The target was the SH2 domain of transcription elongation factor SPT6 from Candida albicans.

Target sequence: PFYRNFNYKQAEEYLAPQNVGDYVIRPSSKGASYLTITWKVGNNLFQHLLVEERSRGRFKEYIVDGKTYEDLDQLAFQHIQVIAKNVTDMVRHPK

Starting antibody Fv, numbered sequentially along each chain: VH: EVTLKESGPALVKPTQTLTLTCTFSGFSLSDEEEQVGWIRQPPGKALEWLANIDFGDRKYYNPSLKNRLTISKDTSKNQVVLTMTNMDPVDTATYYCAREKNFSFDVWGQGTMVTVSS VL: DIQMTQSPSSLSASVGDRVTITCLASEDNILFVAWYQQKPGKAPKLLIYAAATLQSGVPSRFSGSGSGTDYTLTISSLQPEDFATYYCQQFRNGLYTFGGGTKVEIK

Predicted starting complex, target first:
């Protein structure tokens, strides 16, 4: 996946020239049970999502804001890409 | 459980500097998604955003008040401090601190009423 | 200036009524609209963020919608505990801007 060994500044610098909705997965300063998804929300605007990773038997689950996801792809789609598409659509159809 | 609480003087004289402290628990500004902000509300009037500080010590100010506001944090104490200079009776309001998430304020303190009068 | 124009400033309604509150942003391309409920003597409580996402613990009778410059909060069936003042809030260009409020009163 899009994992990088970045701190928050490196993640923002990396994403600055990228598209809205692009993201990186990186280590969390909160510890080994956590990771951070940093994503580009708009021009010079980023969001850092703290993700708790829990083992459930042989599978992993991911928790953001109390909501549980089966995998990081589901999390990225539901928490990032829907918002990113709405931002992109609004820019393309100004009034 | 996330909680925030404002503390500071209830009465300030015109021209004096107001200093407010927000003490919070249940999260830390060492956590990379976290921000704390200050919002005020004059009696019977609408809410007005003042300032935010994030985990990376970046500071964000309402431009109409930027020359009067200073925000800082002490991460080890779970505290955020707001300073507002040159207070005037129009600054009489309830002052709230709140946690910012998803570009909105999801948990608020109870607020502290600050009266500015001679 | 970035502004949110909230309407109506007050309304009277009965339990069970459908209530709609509107906010107009002064600039378009806003995604980050939130709605708050505030009861007398209390801090605001977040209801909706990102225009349409319901905050955890908020009843499903509350919903948000809108795009561009027009945003609405809808209460599908007003309950006794919903009589309060409601505020919209936008985030754009690093600024948080609140609407003027809508007081929802018992008829």
């Amino acid at each position: 996946p899009f994992y990088r060994n970045f701190n928050y500044k490196q993640a923002e610098e990396y994403l600055a020239p990228q598209n809205v909705g692009d993201y990186v997965i990186r280590p969390s300063s909160k510890g080994a049970s956590y990771l951070t998804i940093t994503w580009k929300v708009g021009n010079n605007l980023f969001q850092h999502l703290l993700v708790e990773e829990r083992s459930r038997g042989r599978f992993k689950e991911y928790i953001v804001d109390g909501k549980t996801y089966e995998d990081l792809d589901q999390l990225a789609f539901q928490h990032i890409q829907v918002i990113a598409k709405n931002v992109t659509d609004m820019v393309r159809h100004p009034k | 459980e996330v909680t925030l609480k404002e503390s500071g003087p209830a009465l300030v004289k015109p021209t004096q500097t107001l200093t407010l402290t927000c003490t919070f628990s249940g999260f830390s500004l060492s956590d990379e998604e976290e921000q704390v902000g200050w919002i005020r509300q004059p009696p019977g009037k609408a809410l007005e955003w003042l300032a935010n500080i994030d985990f990376g010590d970046r500071k964000y100010y309402n431009p109409s008040l930027k020359n009067r506001l200073t925000i800082s944090k002490d991460t080890s104490k779970n505290q955020v401090v707001l300073t507002m200079t040159n207070m005037d009776p129009v600054d009489t309001a309830t002052y709230y601190c709140a946690r910012e998430k998803n570009f909105s304020f999801d948990v608020w303190g109870q607020g502290t009423m600050v009266t500015v009068s001679s | 200036d970035i502004q949110m124009t909230q309407s109506p400033s007050s309304l009277s309604a009965s339990v069970g009524d459908r209530v709609t509150i509107t906010c107009l942003a002064s600039e378009d391309n806003i995604l980050f609209v939130a709605w708050y409920q505030q009861k007398p003597g209390k801090a605001p409580k977040l209801l909706i963020y990102a225009a349409a996402t319901l905050q955890s613990g908020v009843p499903s009778r509350f919903s948000g919608s809108g795009s561009g410059t027009d945003y609405t909060l809808t209460i599908s069936s007003l309950q006794p505990e919903d009589f309060a003042t409601y505020y919209c809030q936008q985030f754009r260009n690093g600024l948080y801007t609140f609407g003027g409020g809508t007081k929802v009163e018992i008829k």

All structures and binding outcomes here are predictions, with no experimental measurements behind them.

Trial 1 changed heavy Glu32 to Asp in CDR-H1 and heavy Lys101 to Arg in CDR-H3, and the modelled interface improved. The shorter acid kept the salt bridge to target Arg26 and also rested against target His48. Lys101 had only grazed target Asp65, whereas arginine, with its broad guanidinium group, formed a salt bridge there. Either change could have supplied the gain, and both were carried forward in the new incumbent.

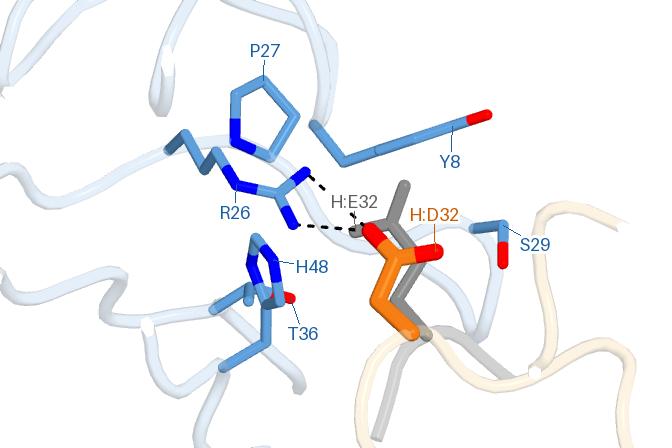
Heavy Glu32 to Asp near target Arg26 and His48, with the old side chain gray, the new one orange and target residues blue. The close-ups each come from a single predicted structure, whose polar contacts are dashed; the text goes by what most predictions agree on, which may be fewer bonds.

Trial 2 paired heavy Glu33 to Arg with heavy Phe103 to Val and was predicted to bind far worse. In the incumbent, Glu33 lay against target Leu50 and hydrogen-bonded to its backbone, though close to the like charge of target Asp65. Phe103, in CDR-H3, covered target Val41 and Leu45. The variant could not be placed reliably on the target, so no new contacts explained the loss, and both changes were dropped.

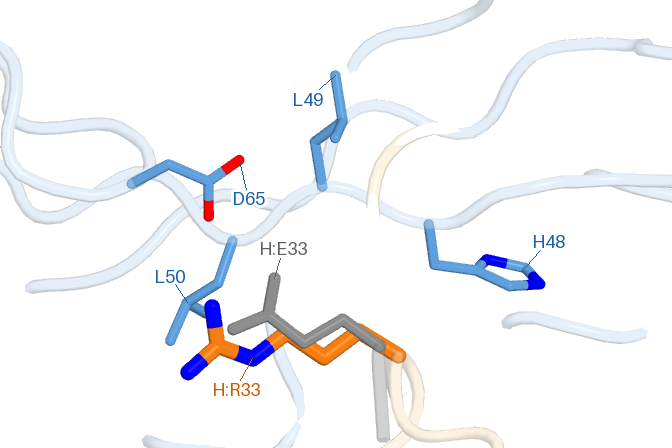
Heavy Glu33 to Arg, with target His48, Leu50 and Asp65.

Heavy Asn102 to Glu, in trial 3, was predicted to weaken binding. The CDR-H3 asparagine had hydrogen-bonded to target Gln47. Glutamate lost that bond and brought a negative charge near target Asp65, so repulsion probably added to the cost. The neutral amide stayed.

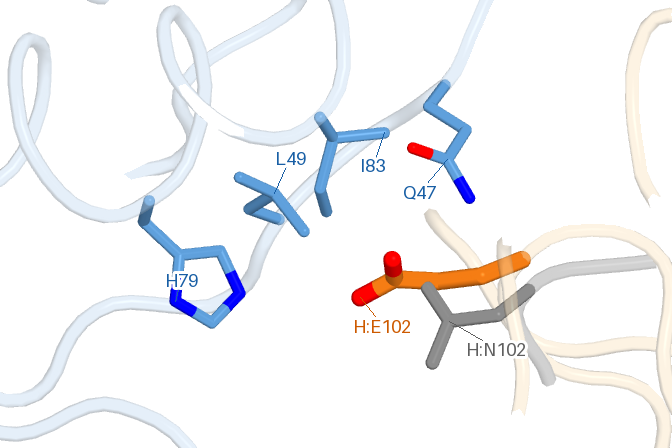
Heavy Asn102 to Glu beside target Gln47, His79 and Ile83.

Trial 4 combined heavy Asp31 to Ser with heavy Asp32 to Glu, and the modelled interface deteriorated sharply. Asp31 had lain along target Lys30 and formed a salt bridge with it, but the small, neutral serine hardly reached the lysine. Glu32 kept the bridge to target Arg26, trading contact with target His48 for packing and a hydrogen bond at target Thr36. The lost charge pair seemed the likelier cause, although the trial did not separate the changes. Neither was kept.

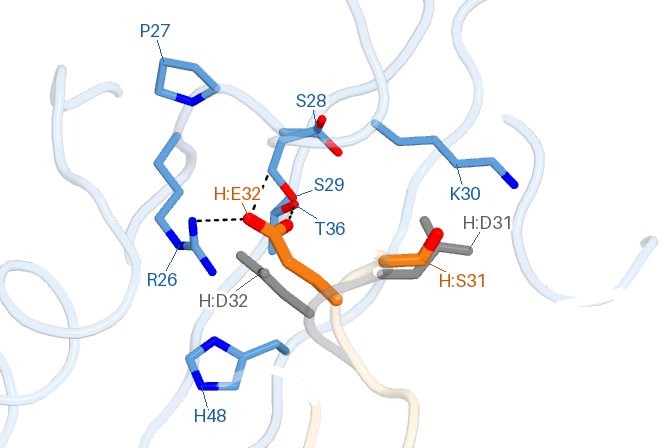
Heavy Asp31 to Ser and Asp32 to Glu, with target Arg26, Lys30 and Thr36.

In trial 5, heavy Asp32 to Glu came with heavy Gly56 to Ala in CDR-H2, and the pair was predicted to be harmless but no real help. Glu32 again held target Arg26, now touching target Tyr8 instead of His48. The alanine methyl also met Tyr8, which glycine had only brushed. Unless the changes offset each other, either acid suited position 32, which hinted that Arg101 had mattered in trial 1. The incumbent stood.

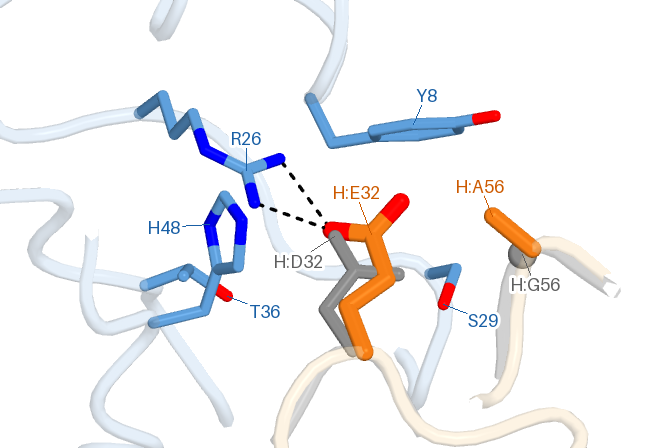
Heavy Asp32 to Glu and Gly56 to Ala, with target Tyr8, Arg26 and His48.

Trial 6, heavy Phe55 to Trp, was predicted to be harmful and was discarded. Both rings at this CDR-H2 position sat against target Tyr8 and His48, so the contacts did not explain the result. The bulkier indole may have fitted the site less comfortably.

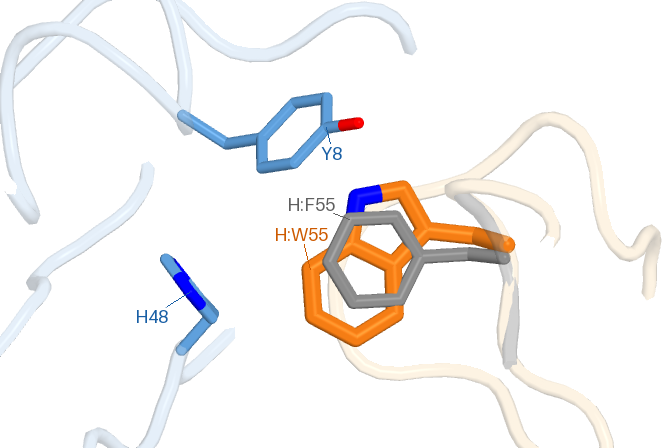
Heavy Phe55 to Trp beside target Tyr8 and His48.

Trial 7 changed heavy Asp31 to Gly, giving a design predicted to bind worse. The salt bridge and packing with target Lys30 disappeared, leaving only a faint touch on target Ser29. This single change supported the reading of trial 4 that the charge pair mattered, though glycine may also have loosened the loop. Asp31 was retained.

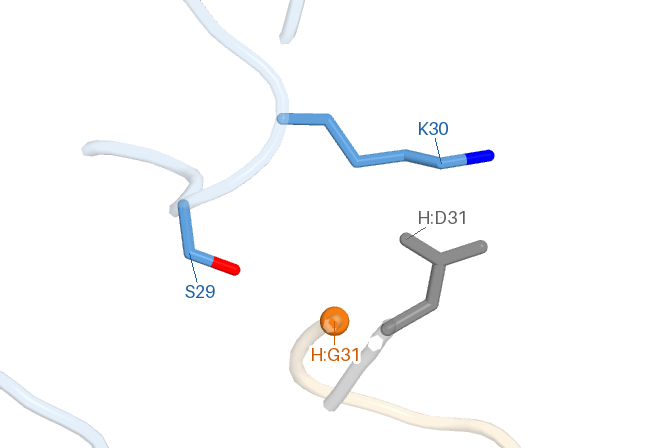
Heavy Asp31 to Gly near target Ser29 and Lys30.

Light Gly94 to Tyr, in trial 8, was predicted to strengthen binding. The glycine in CDR-L3 had made no lasting contact with the target. Tyrosine reached target Leu45 and hydrogen-bonded to the backbone of target Asn44. A large ring with a polar tip apparently suited a spot where a hydrophobic side chain lay beside accessible backbone. This design became the incumbent.

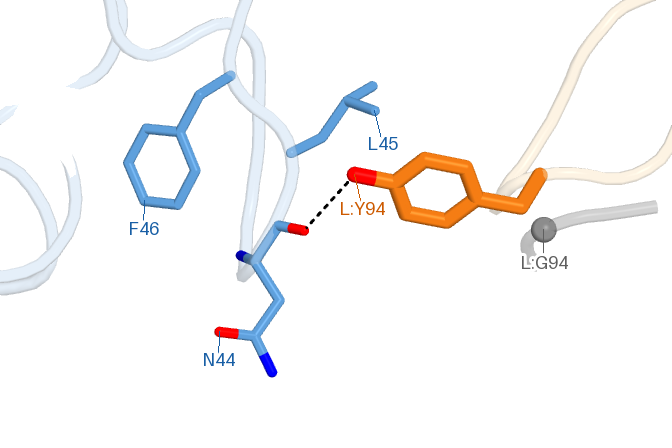
Light Gly94 to Tyr, with target Asn44, Leu45 and Phe46.

Trial 9 changed heavy Glu33 to Gly, and the modelled interface improved. Glycine gave up the packing and backbone hydrogen bond at target Leu50 and scarcely met target His48. Its CDR-H1 neighbours gained, however: heavy Asp31 now touched Leu50, and heavy Asp32 settled against target Thr36 with a hydrogen bond. The extra room or flexibility may have let the loop seat better, and removing an acid earlier seen near target Asp65 may also have helped. Gly33 joined the incumbent.

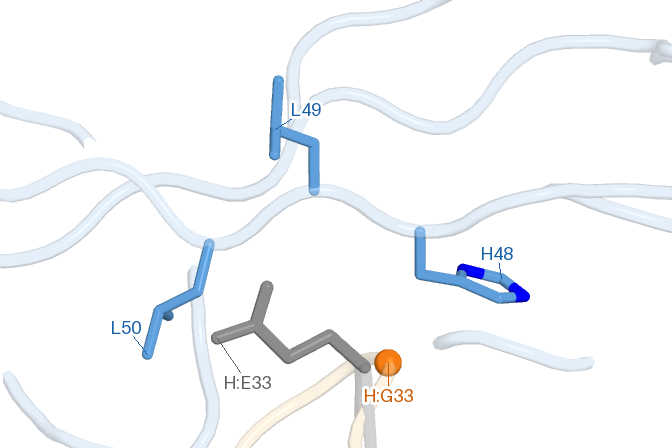
Heavy Glu33 to Gly near target His48, Leu49 and Leu50.

With light Phe32 to Glu, trial 10 was predicted to bind worse. The CDR-L1 ring had covered a hydrophobic patch formed by target Val41, Ile83 and Val87. Glutamate found no stable contact, and light Thr53 also lost its hold on target Val82. The patch presumably offered a carboxylate nothing in return for shedding water, and Phe32 remained.

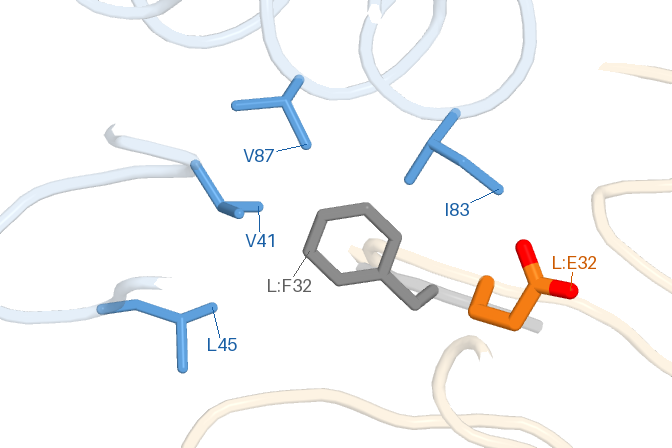
Light Phe32 to Glu, with target Val41, Ile83 and Val87.

Trial 11 tested heavy Phe103 to Val alone, which was predicted to weaken binding greatly. Phenylalanine had spanned target Val41, Leu45 and Ile83, while valine merely skimmed target Gln47. Heavy Asn102 also came away from Ile83, and light Thr53 from target Val82. Hydrophobicity without the ring's reach appeared insufficient. The change was rejected, and it could have accounted for much of the loss in trial 2, leaving the effect of heavy Arg33 unknown.

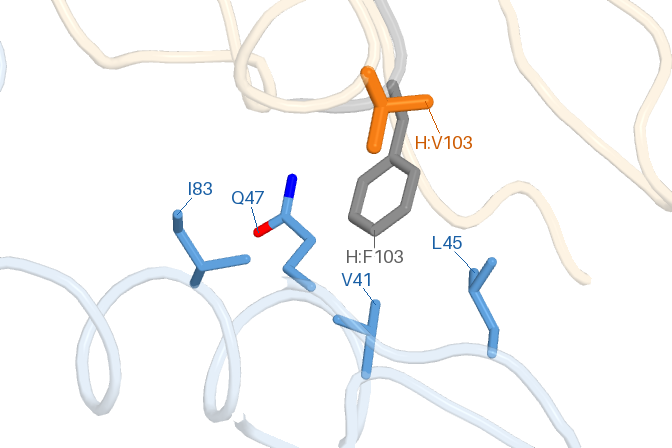
Heavy Phe103 to Val among target Val41, Leu45, Gln47 and Ile83.

In trial 12, heavy Arg58 to Leu made the modelled interface deteriorate severely. This CDR-H2 arginine had both leaned on target Tyr8 and formed a salt bridge with target Glu12. Leucine, shorter and uncharged, did neither. Elsewhere, heavy Asp32 shifted from target Thr36 to His48, and heavy Asn102 lost contact with target Ile83. Arg58 thus seemed to help position the wider interface, and it was kept.

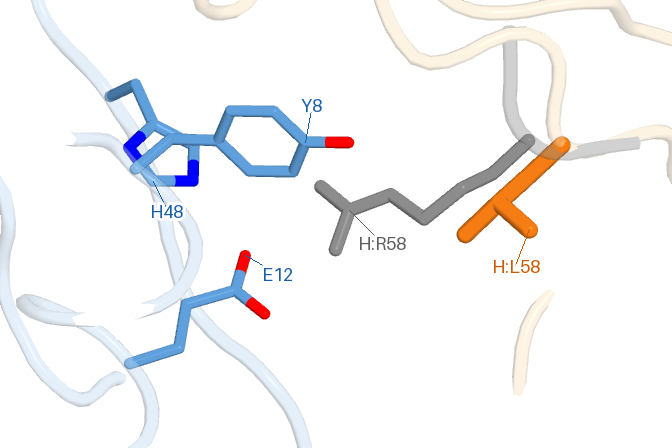
Heavy Arg58 to Leu, with target Tyr8, Glu12 and His48.

Trial 13 joined heavy Asp32 to Ile with light Tyr94 to Thr, a combination predicted to be very harmful. Isoleucine touched target Tyr8, Thr36, His48 and Leu50, but could make neither the salt bridge to target Arg26 nor the hydrogen bond to Thr36. Threonine lost the tyrosine's contacts with target Asn44 and Leu45. Heavy Ser30, Asp31 and Arg58 also parted from target Ser29, Leu50 and Tyr8, respectively. The added packing did not make up for these losses, though blame could not be divided between the changes. Both were discarded.

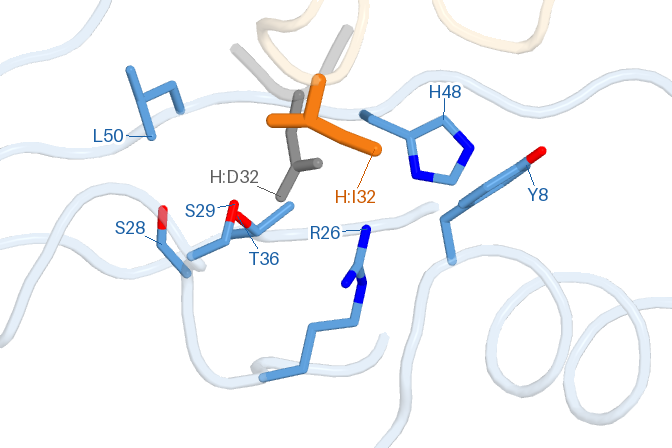
Heavy Asp32 to Ile among target Tyr8, Arg26, Thr36, His48 and Leu50.

Heavy Ser30 to Glu, in trial 14, left predicted binding about the same. Both residues hydrogen-bonded to target Ser29 through their own backbone, which probably explained why the side chain mattered little. The incumbent kept its serine.

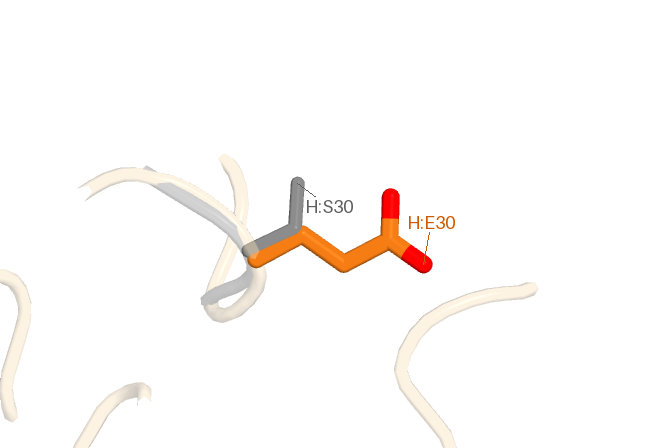
Heavy Ser30 to Glu, with no target residue near enough to be drawn.

Trial 15 changed light Leu31 to Ile and light Phe91 to Asn, and the modelled interface deteriorated. Position 31 in CDR-L1 was marginal either way, brushing target Val87 before and target Met90 after. In CDR-L3, the small, polar asparagine lost the ring's contact with target Leu45. Light Phe32 picked up Leu45, and light Tyr94 moved its hydrogen bond from the backbone of target Asn44 to that of Phe46. Loss of the ring was the more plausible cause, but it was not isolated. Neither change was carried forward.

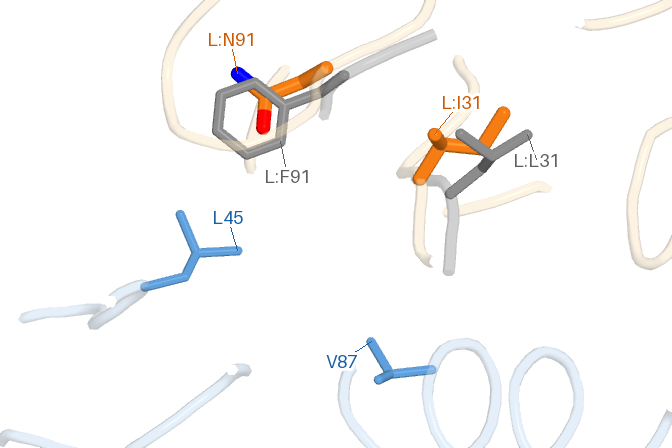
Light Leu31 to Ile and Phe91 to Asn, with target Leu45 and Val87.

Trial 16 combined heavy Ser30 to Asn with heavy Asn102 to Asp and was predicted to bind worse. Asn30 preserved the backbone bond to target Ser29. Asp102 still hydrogen-bonded to target Gln47 but no longer touched target Ile83, while light Tyr49 and Thr53 lost target Ile83 and Val82, respectively. Taken with trials 3 and 14, this suggested that an acid at heavy position 102 was unfavorable even when the hydrogen bond survived. The incumbent was unchanged.

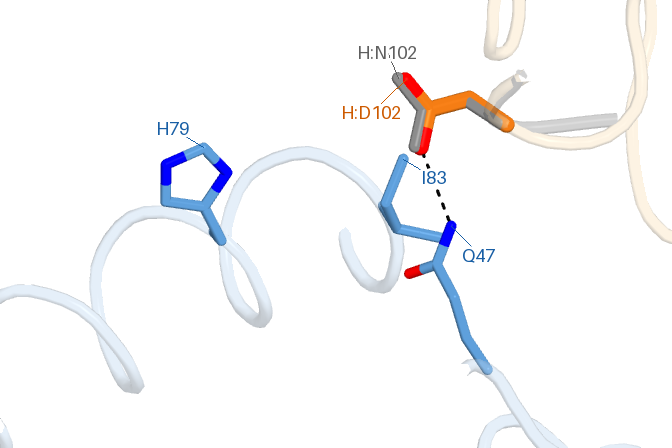
Heavy Asn102 to Asp beside target Gln47, His79 and Ile83.

The best design overall was the incumbent from trial 9, which was predicted to bind far better than the start and had a confidently modelled interface. It carried heavy Glu32 to Asp, heavy Glu33 to Gly, heavy Lys101 to Arg and light Gly94 to Tyr.

Final sequence: VH: EVTLKESGPALVKPTQTLTLTCTFSGFSLSDDGEQVGWIRQPPGKALEWLANIDFGDRKYYNPSLKNRLTISKDTSKNQVVLTMTNMDPVDTATYYCARERNFSFDVWGQGTMVTVSS VL: DIQMTQSPSSLSASVGDRVTITCLASEDNILFVAWYQQKPGKAPKLLIYAAATLQSGVPSRFSGSGSGTDYTLTISSLQPEDFATYYCQQFRNYLYTFGGGTKVEIK

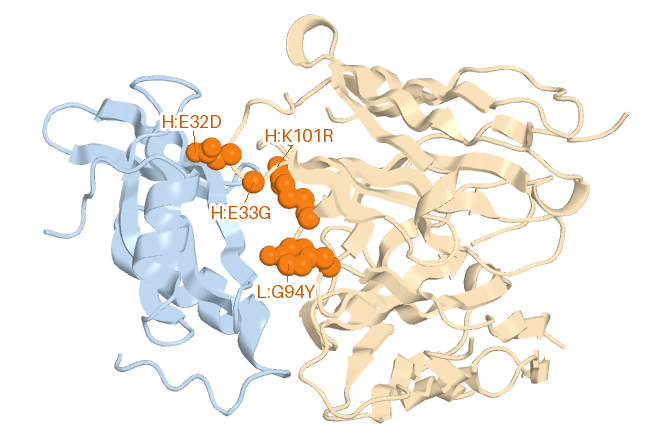
The whole final complex, with the target pale blue, the binder pale orange and side chains that differ from the start as orange spheres.

The predictions favored a binder that matched the target's charges with its heavy chain. That meant Asp31 for target Lys30, an acid at position 32 for target Arg26, and Arg58 for target Glu12 and Tyr8. Heavy Arg101 paired with target Asp65, although its contribution was never tested alone. On the hydrophobic surface formed by target Val41, Leu45, Ile83 and Val87, they favored aromatic rings: heavy Phe103 above all, light Phe32, light Tyr94 with its hydrogen bond to the target backbone, and probably light Phe91.

Elsewhere in the heavy chain, the models preferred glycine to glutamate at 33, phenylalanine to tryptophan at 55, and neutral asparagine at 102, while position 30 tolerated a different side chain. They weighed against trading salt bridges for hydrophobic contact, shrinking the aromatic residues or replacing them with polar ones, and placing an acid near target Asp65.